# Editing a minibinder against a bacterial DNA-deoxyinosine glycosylase

A leucine sits between a glutamate and an aspartate on a helix near the C-terminus of this bacterial DNA-deoxyinosine glycosylase, forming an oily spot with acidic edges. An 85-residue helical minibinder was modelled against that site and then edited, with each mutant built on the best design so far, called the template. All structures and outcomes here were computed rather than measured, so every statement about binding is a prediction.

Target sequence: MKREFQTHPFGPIYDKDSKILILGSFPSVKSREESFFYAHKQNRFWKVIQSITNSGGILDTDEEKARMLLESKIALWDTIASCDIIGSSDASITNVKPNDLREIINHSKVKQIYCNGTTSYNLYQKYVKKDLGISAIKLPSTSPANAAWSLEQLILAWDLEITQHL

Starting binder: NIAALEAAALKKLRKTLREFVKRNPGLSRADQEEIADEMWEAFKKLKAKMRSGKLAGKSLGELIAILVEALAETGEAFLRRRRQQ

Here is the predicted structure of the unmutated complex.
Amino acid sequence: MKREFQTHPFGPIYDKDSKILILGSFPSVKSREESFFYAHKQNRFWKVIQSITNSGGILDTDEEKARMLLESKIALWDTIASCDIIGSSDASITNVKPNDLREIINHSKVKQIYCNGTTSYNLYQKYVKKDLGISAIKLPSTSPANAAWSLEQLILAWDLEITQHL
Amino acid sequence: NIAALEAAALKKLRKTLREFVKRNPGLSRADQEEIADEMWEAFKKLKAKMRSGKLAGKSLGELIAILVEALAETGEAFLRRRRQQ
Repeated sequence: MKREFQTHPFGPIYDKDSKILILGSFPSVKSREESFFYAHKQNRFWKVIQSITNSGGILDTDEEKARMLLESKIALWDTIASCDIIGSSDASITNVKPNDLREIINHSKVKQIYCNGTTSYNLYQKYVKKDLGISAIKLPSTSPANAAWSLEQLILAWDLEITQHL
Repeated sequence: NIAALEAAALKKLRKTLREFVKRNPGLSRADQEEIADEMWEAFKKLKAKMRSGKLAGKSLGELIAILVEALAETGEAFLRRRRQQ
């Protein structure tokens, strides 16, 4: 696959009552195609969130997923507004223009930011932390590439960090 | 079924770990990660016993009691090591 310029094809999920913000880096090819977060079926993000929020039922639609986040006071976004990228390769990311997170911060109750994985955390530190003045907590990646972490182990780690601020 | 029992046990592990951290406000985030890892290992041992049939016939309540005892010992040992450092 070739390195291509990409812009983030959809918007953040948040409202005035959101208490935490979770950041990825940039959406995968599947997520860009579907215009929604973590659309790759092997990504464990939605299973982790459903478990730690004790949300029942089947999450079949983007609207149901967004509603679960908002009801649980969780905002969701990515650090990158545009970049050059090869496929879904986080390691290939260059020419980064970050998202402006101040709109979310200024229009919500977010007090704690979490980064889903090392790439998101490093991008936050490089492009966002200084201007925003908020320290982020790095969480183990929900990506299937993080094969050393089982779903149950991810749930335990995410639960420990996130539910303290909900 | 065993999956339902494991899900209930995981929920108890999560609650126990959160309570442990709350009761020990002096723990650093690195310390919290360490005790989380140790309690995770105790949980994996319980799961292995359940899946091997060694705990066949035990009720959910009995399995939870076994888990809680193992987690309590894990937490106590962790605090003892910190005091010795």

In the starting model, the binder's first two helices met the target, with binder residues L13, L17 and W40 around that leucine, target L156. On its flanks, binder R14 and R18 formed salt bridges with target D159, and binder K47 paired with target E152.

## L13M/R14E/R18Y/K47R

The mutant L13M/R14E/R18Y/K47R was predicted to bind far more weakly than the starting design. On binder helix 1, L13 had rested against target L156, both arginines had paired with target D159, and R14 had also hydrogen-bonded to target S51. The mutant could not be placed reliably, so its new contacts were unknown. Putting a negative charge beside the aspartate while removing both arginines probably outweighed the milder swaps at 13 and 47.

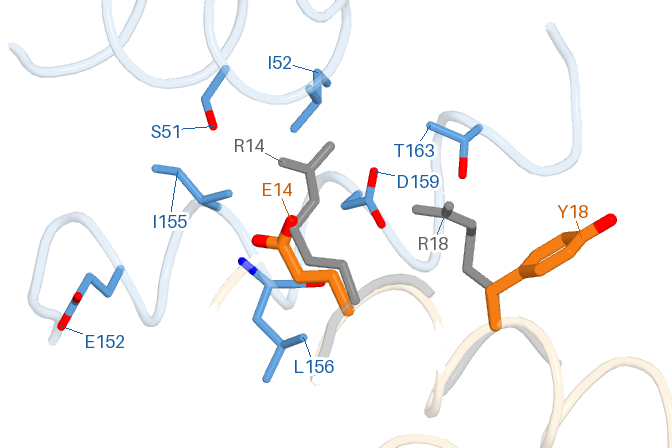
R14E and R18Y overlaid on the template's pose, with old side chains gray, new ones orange, and target residues including S51 and D159 blue. Dashes in these pictures mark polar contacts in a single prediction; the discussion ignores those that don't recur across predictions.

## L10N/R29W/Q32M/W40N

L10N/R29W/Q32M/W40N ranked far lower than the template. Binder L10 had covered target E152 and I155, while W40 on helix 2 had spread across target E152, Q153 and L156. Small, polar asparagines would be poor substitutes for that nonpolar surface. No dependable complex emerged, however, and changing binder R29 and Q32, near target I137 and Q164 respectively, may also have mattered.

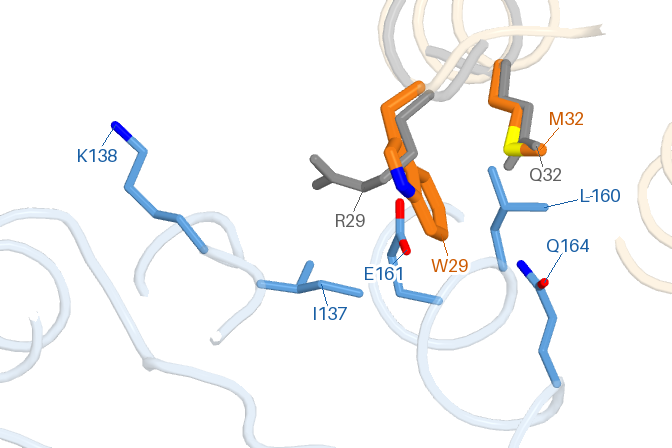
R29W and Q32M superimposed on the template's pose near target I137, L160, E161 and Q164.

## R14H/R29Y/A36V/K47R

R14H/R29Y/A36V/K47R was computed to be strongly unfavorable, and its position on the target was uncertain. Histidine is shorter than arginine and mostly neutral, so it seemed unlikely to link target S51 and D159 as binder R14 had. The accompanying edits, all on helix 2, prevented a firm assignment of blame.

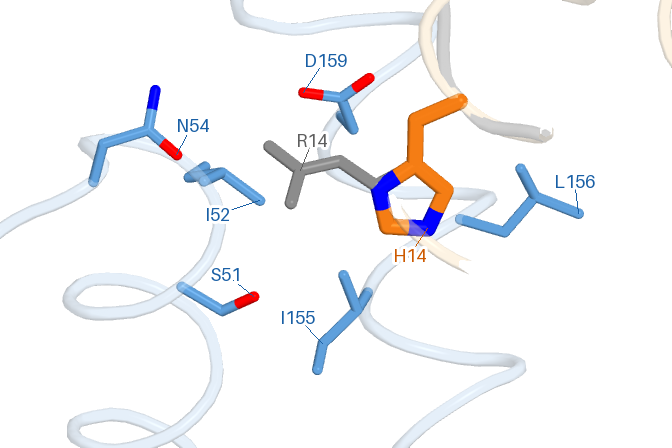
R14H laid onto the template's pose beside target S51, I155 and D159.

## L17A/A36V

The pair L17A/A36V was expected to reduce affinity sharply. Binder L17 had packed against target L156 and L160 from helix 1, while A36 only grazed them from helix 2. Shifting bulk from one helix to the other may have left a gap at 17 or crowded 36, but there was no trustworthy pose to distinguish these possibilities.

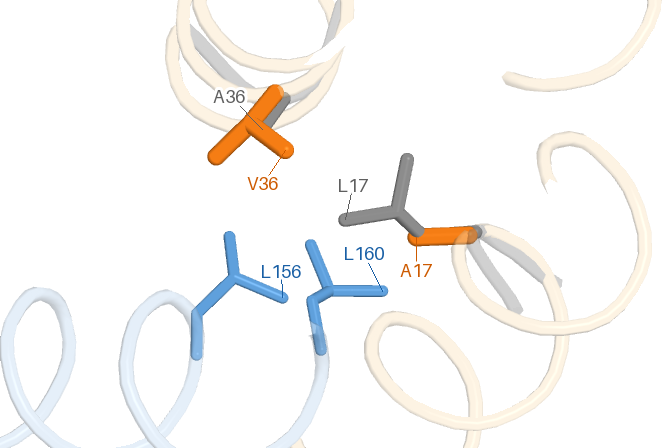
L17A and A36V beside target L156 and L160.

## A36G/W40F

A36G/W40F, both on binder helix 2, was predicted to be highly damaging. The contacts did little to explain so large a drop: F40 still lay against target E152, Q153 and L156, and G36 lost only a glancing touch with target L160. Glycine's flexibility may have loosened the helix, or shrinking both side chains together may have thinned the packing.

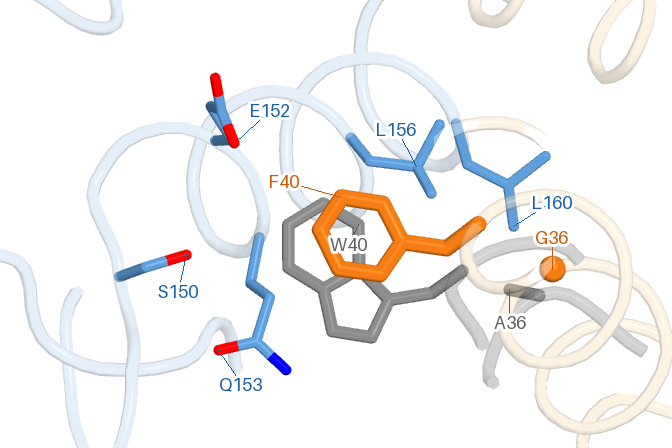
A36G and W40F with target E152, Q153, L156 and L160.

## L10Y/R29Y

With L10Y/R29Y, the design ranked much lower. Binder L10 had fitted against target E152 and I155, and R29 had leaned on target I137 at the other end of the interface. Broad, rigid tyrosine rings may have suited one or both places poorly, though the model offered no reliable arrangement to inspect.

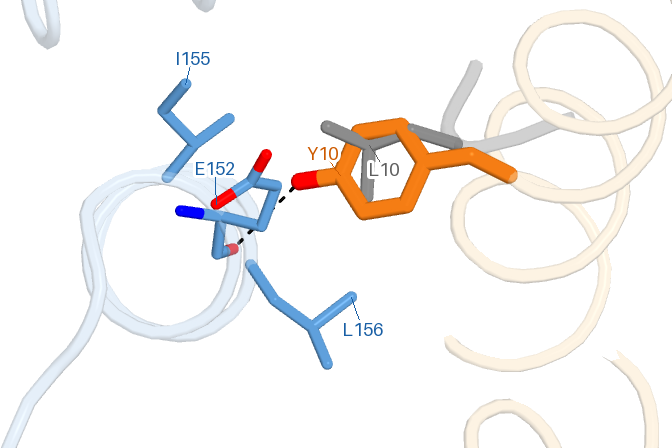
L10Y next to target E152, I155 and L156.

## L13F/L17F/R18F/K47E

L13F/L17F/R18F/K47E was predicted to bind much more weakly and found no convincing placement. The edits removed the charge with which binder R18 had met target D159 and reversed the one facing target E152. They also enlarged the binder leucines beside target L156. Repulsion and crowding were both plausible causes.

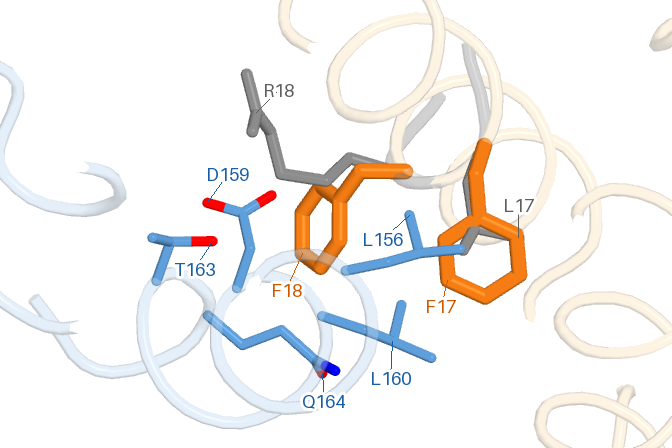
L17F and R18F overlaid on the template's pose near target L156, D159 and L160.

## L17V/E33Q

L17V/E33Q was expected to enhance affinity over the starting design, and it became the template. On helix 1, the smaller valine still reached target L156 and L160. On helix 2, binder E33 had sat close to the equally negative target E161, whereas neutral Q33 merely brushed it. Neighboring Q32 also gained a hydrogen bond to target Q164. Relief of charge repulsion was a likely explanation, although neither edit was tested alone.

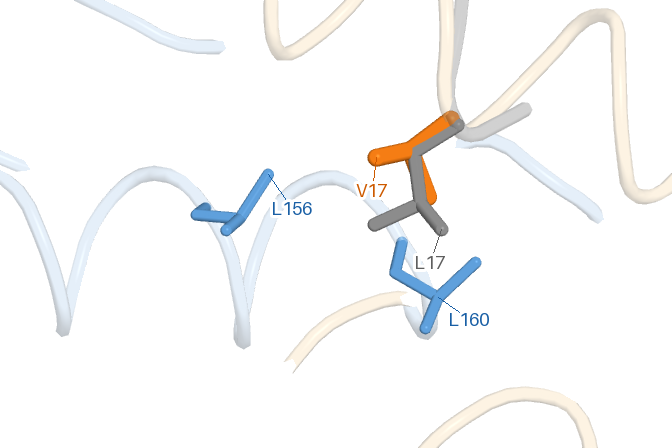
L17V beside target L156 and L160.

## W40F/T74V

W40F/T74V ranked higher than the new template, and both edits were carried forward. Binder F40 covered target E152, Q153 and L156 as tryptophan had, and position 74 on helix 3 had no lasting target contact before or after. The contacts therefore left the gain unexplained. W40F had also appeared in a mutant that ranked far lower, which suggested that its partner edit or the surrounding sequence made the difference.

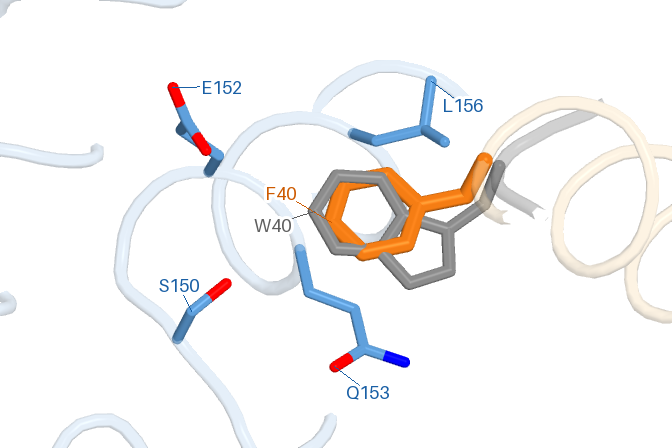
W40F with target S150, E152, Q153 and L156.

## D37G/K54E/I64K/R80K

D37G/K54E/I64K/R80K was predicted to be advantageous and became the next template. None of these binder positions touched the target consistently, before or after: 37 lay on helix 2, 54 in a loop, and 64 and 80 on helix 3. Elsewhere, binder Q33 gained a hydrogen bond to target E161, while V17 stopped packing against target L160. The benefit may have been indirect, perhaps through a small change in how the helices sat, and could not be traced to one edit.

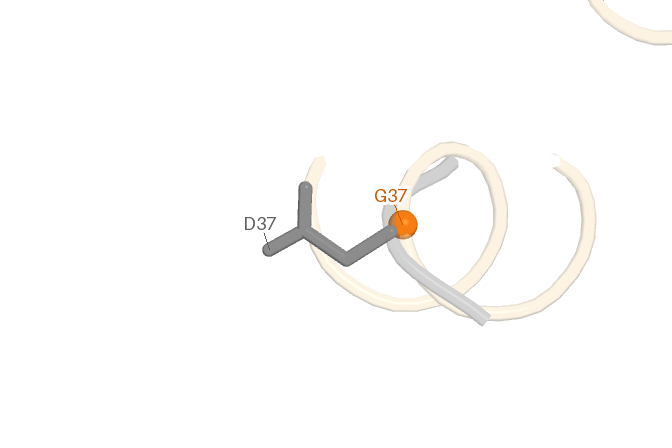
D37G on the binder, with no target residue near enough to be drawn.

## L10K/R14S/Q32E/F40V

The combination L10K/R14S/Q32E/F40V was computed to be very unfavorable relative to the updated template and gave no credible complex. Serine lacked the reach and charge that had let binder R14 join target S51 and D159, and valine offered target L156 less surface than F40. The other edits put charges where binder L10 had met target I155 and where Q32 had hydrogen-bonded to target Q164. Any of these changes could have contributed.

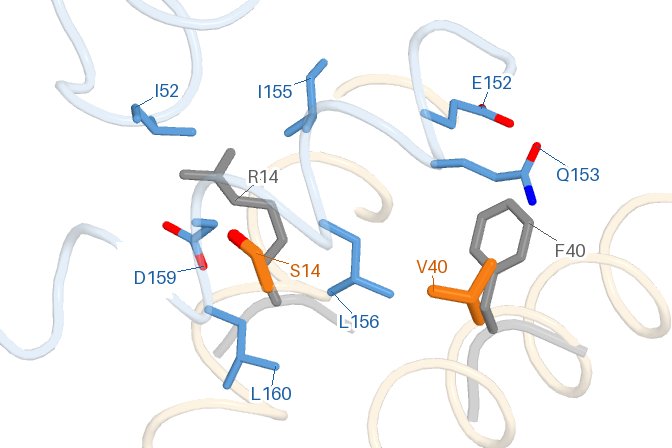
R14S and F40V superimposed on the template's pose near target E152, I155, L156 and D159.

## R14F/V17T/R18K/K47R

R14F/V17T/R18K/K47R was expected to reduce affinity greatly. Binder F14 kept contact with target I155 and L156 but lost the hydrogen bonding to target S51 and the salt bridge to target D159. Binder T17 and K18 preserved their predecessors' contacts, whereas R47 let go of target E152 despite keeping a positive charge.

The packing shifted too: binder L10 left target I155 and binder L13 left target L156, while binder Q33 and A36 settled against target A157 and L156, respectively. Those additions apparently could not make up for the lost polar links and helix 1 packing.

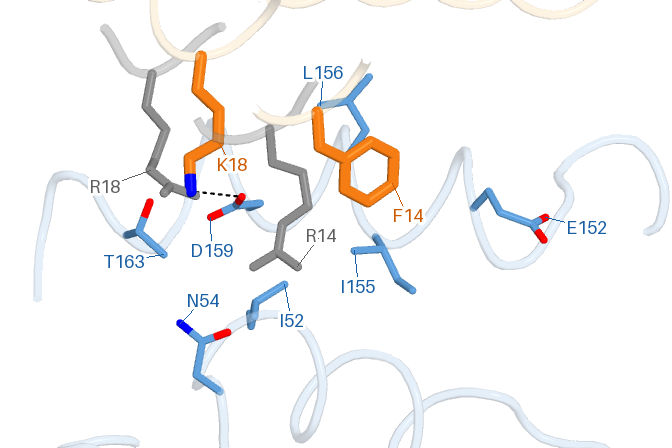
R14F and R18K near target I155, L156 and D159.

## R18L/A36F

R18L/A36F ranked far below the template. Binder F36 reached target W149, L156, A157 and L160, a much broader footprint than alanine's, and L18 lay against target D159 and L160. But the salt bridge from position 18 was gone, as was the packing of binder L10 on target I155 and of binder R14 on target D159. The lost charge, or a large ring nudging helix 1 aside, may have cost more than the added contact returned.

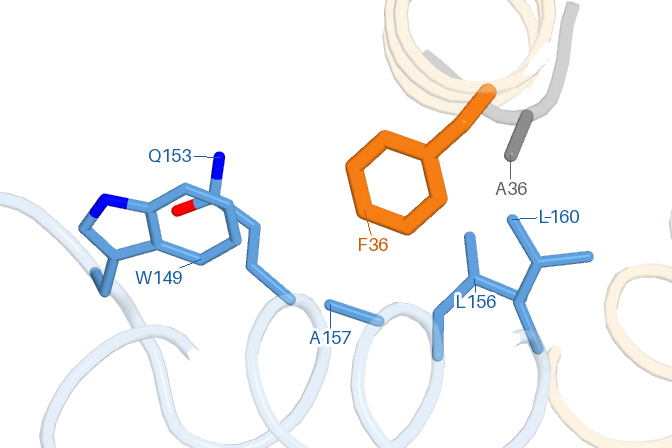
A36F among target W149, L156, A157 and L160.

## Q32R/F40S

The helix 2 edits Q32R/F40S were predicted to be severely damaging. Binder R32 traded the hydrogen bond to target Q164 for a salt bridge with target E161, while S40 retained target E152 and Q153 but no longer reached L156. Binder L10 also lost its packing, although R14 gained hydrogen bonds to target N54 and the I52 backbone, and V17 regained target L160. One reading was that removing the ring let the binder shift, and the new contacts did not compensate.

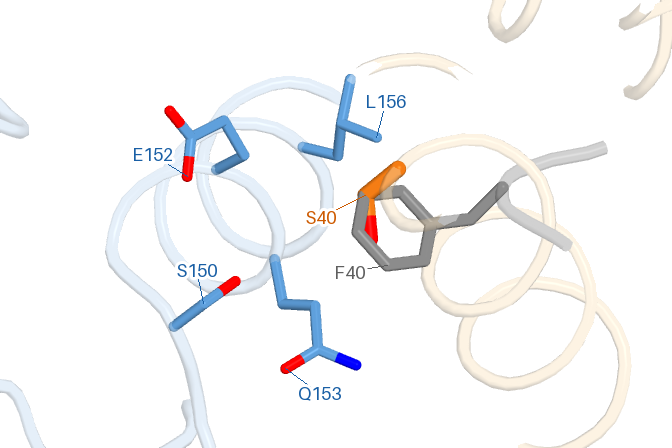
F40S with target S150, E152, Q153 and L156.

## V17D/F43D

V17D/F43D was predicted to bind far more weakly than the template, and its pose was unresolved. Binder V17 had touched target L156, and F43 on helix 2 had lain along target E152. In that arrangement, one aspartate would face a nonpolar side chain and the other a like charge, both probably costly.

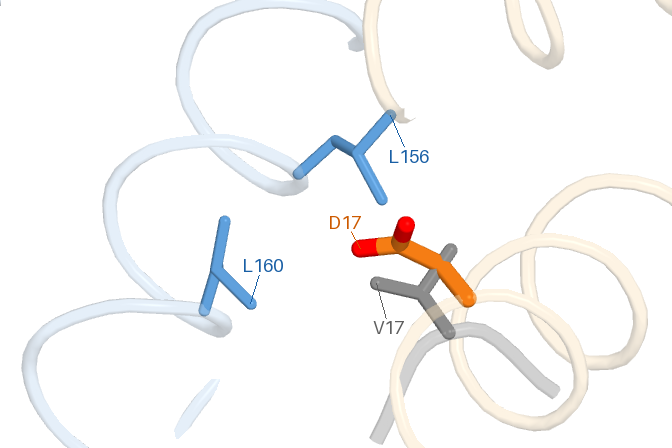
V17D beside target L156 and L160.

## The final design

The best design overall carried L17V/E33Q/D37G/W40F/K54E/I64K/T74V/R80K. It ranked far higher than the start, and its interface was modelled with confidence.

Final binder: NIAALEAAALKKLRKTVREFVKRNPGLSRADQQEIAGEMFEAFKKLKAKMRSGELAGKSLGELKAILVEALAEVGEAFLKRRRQQ

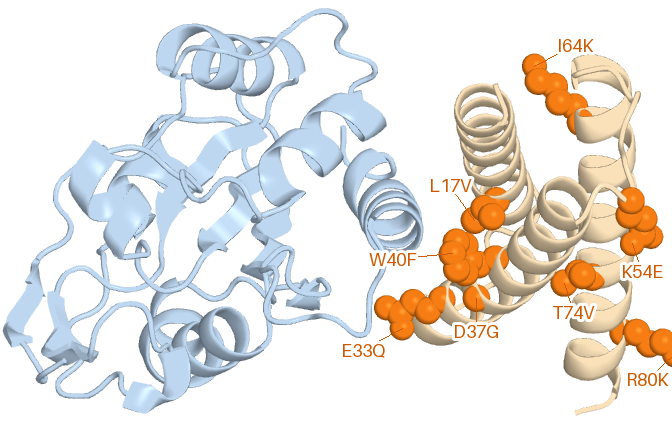
The whole final complex, with the target pale blue, the binder pale orange, and side chains that differ from the start as orange spheres.

## What this target wants from a binder

The predictions favored nonpolar cover over target I155, L156 and the stem of E152: leucines at binder positions 10 and 13, a medium-sized aliphatic residue such as valine at 17, and aromatic rings at 40 and 43. Alanine remained at 36, where every mutant with a larger or smaller residue ranked far lower.

Around that core, they favored complementing the target's acids. Binder R14 linked target S51 and D159, binder R18 also paired with D159, and binder K47 met target E152. Near target E161, the preferred design had neutral Q33 and a salt bridge from R29, with binder Q32 hydrogen-bonding to target Q164.

Because edits always came in groups, these preferences are inferences. The predictions argued against replacing binder R14, placing acids beside the target's acids or leucines, shrinking position 40 to a small side chain, and adding aromatic bulk at 10, 13, 17 or 36.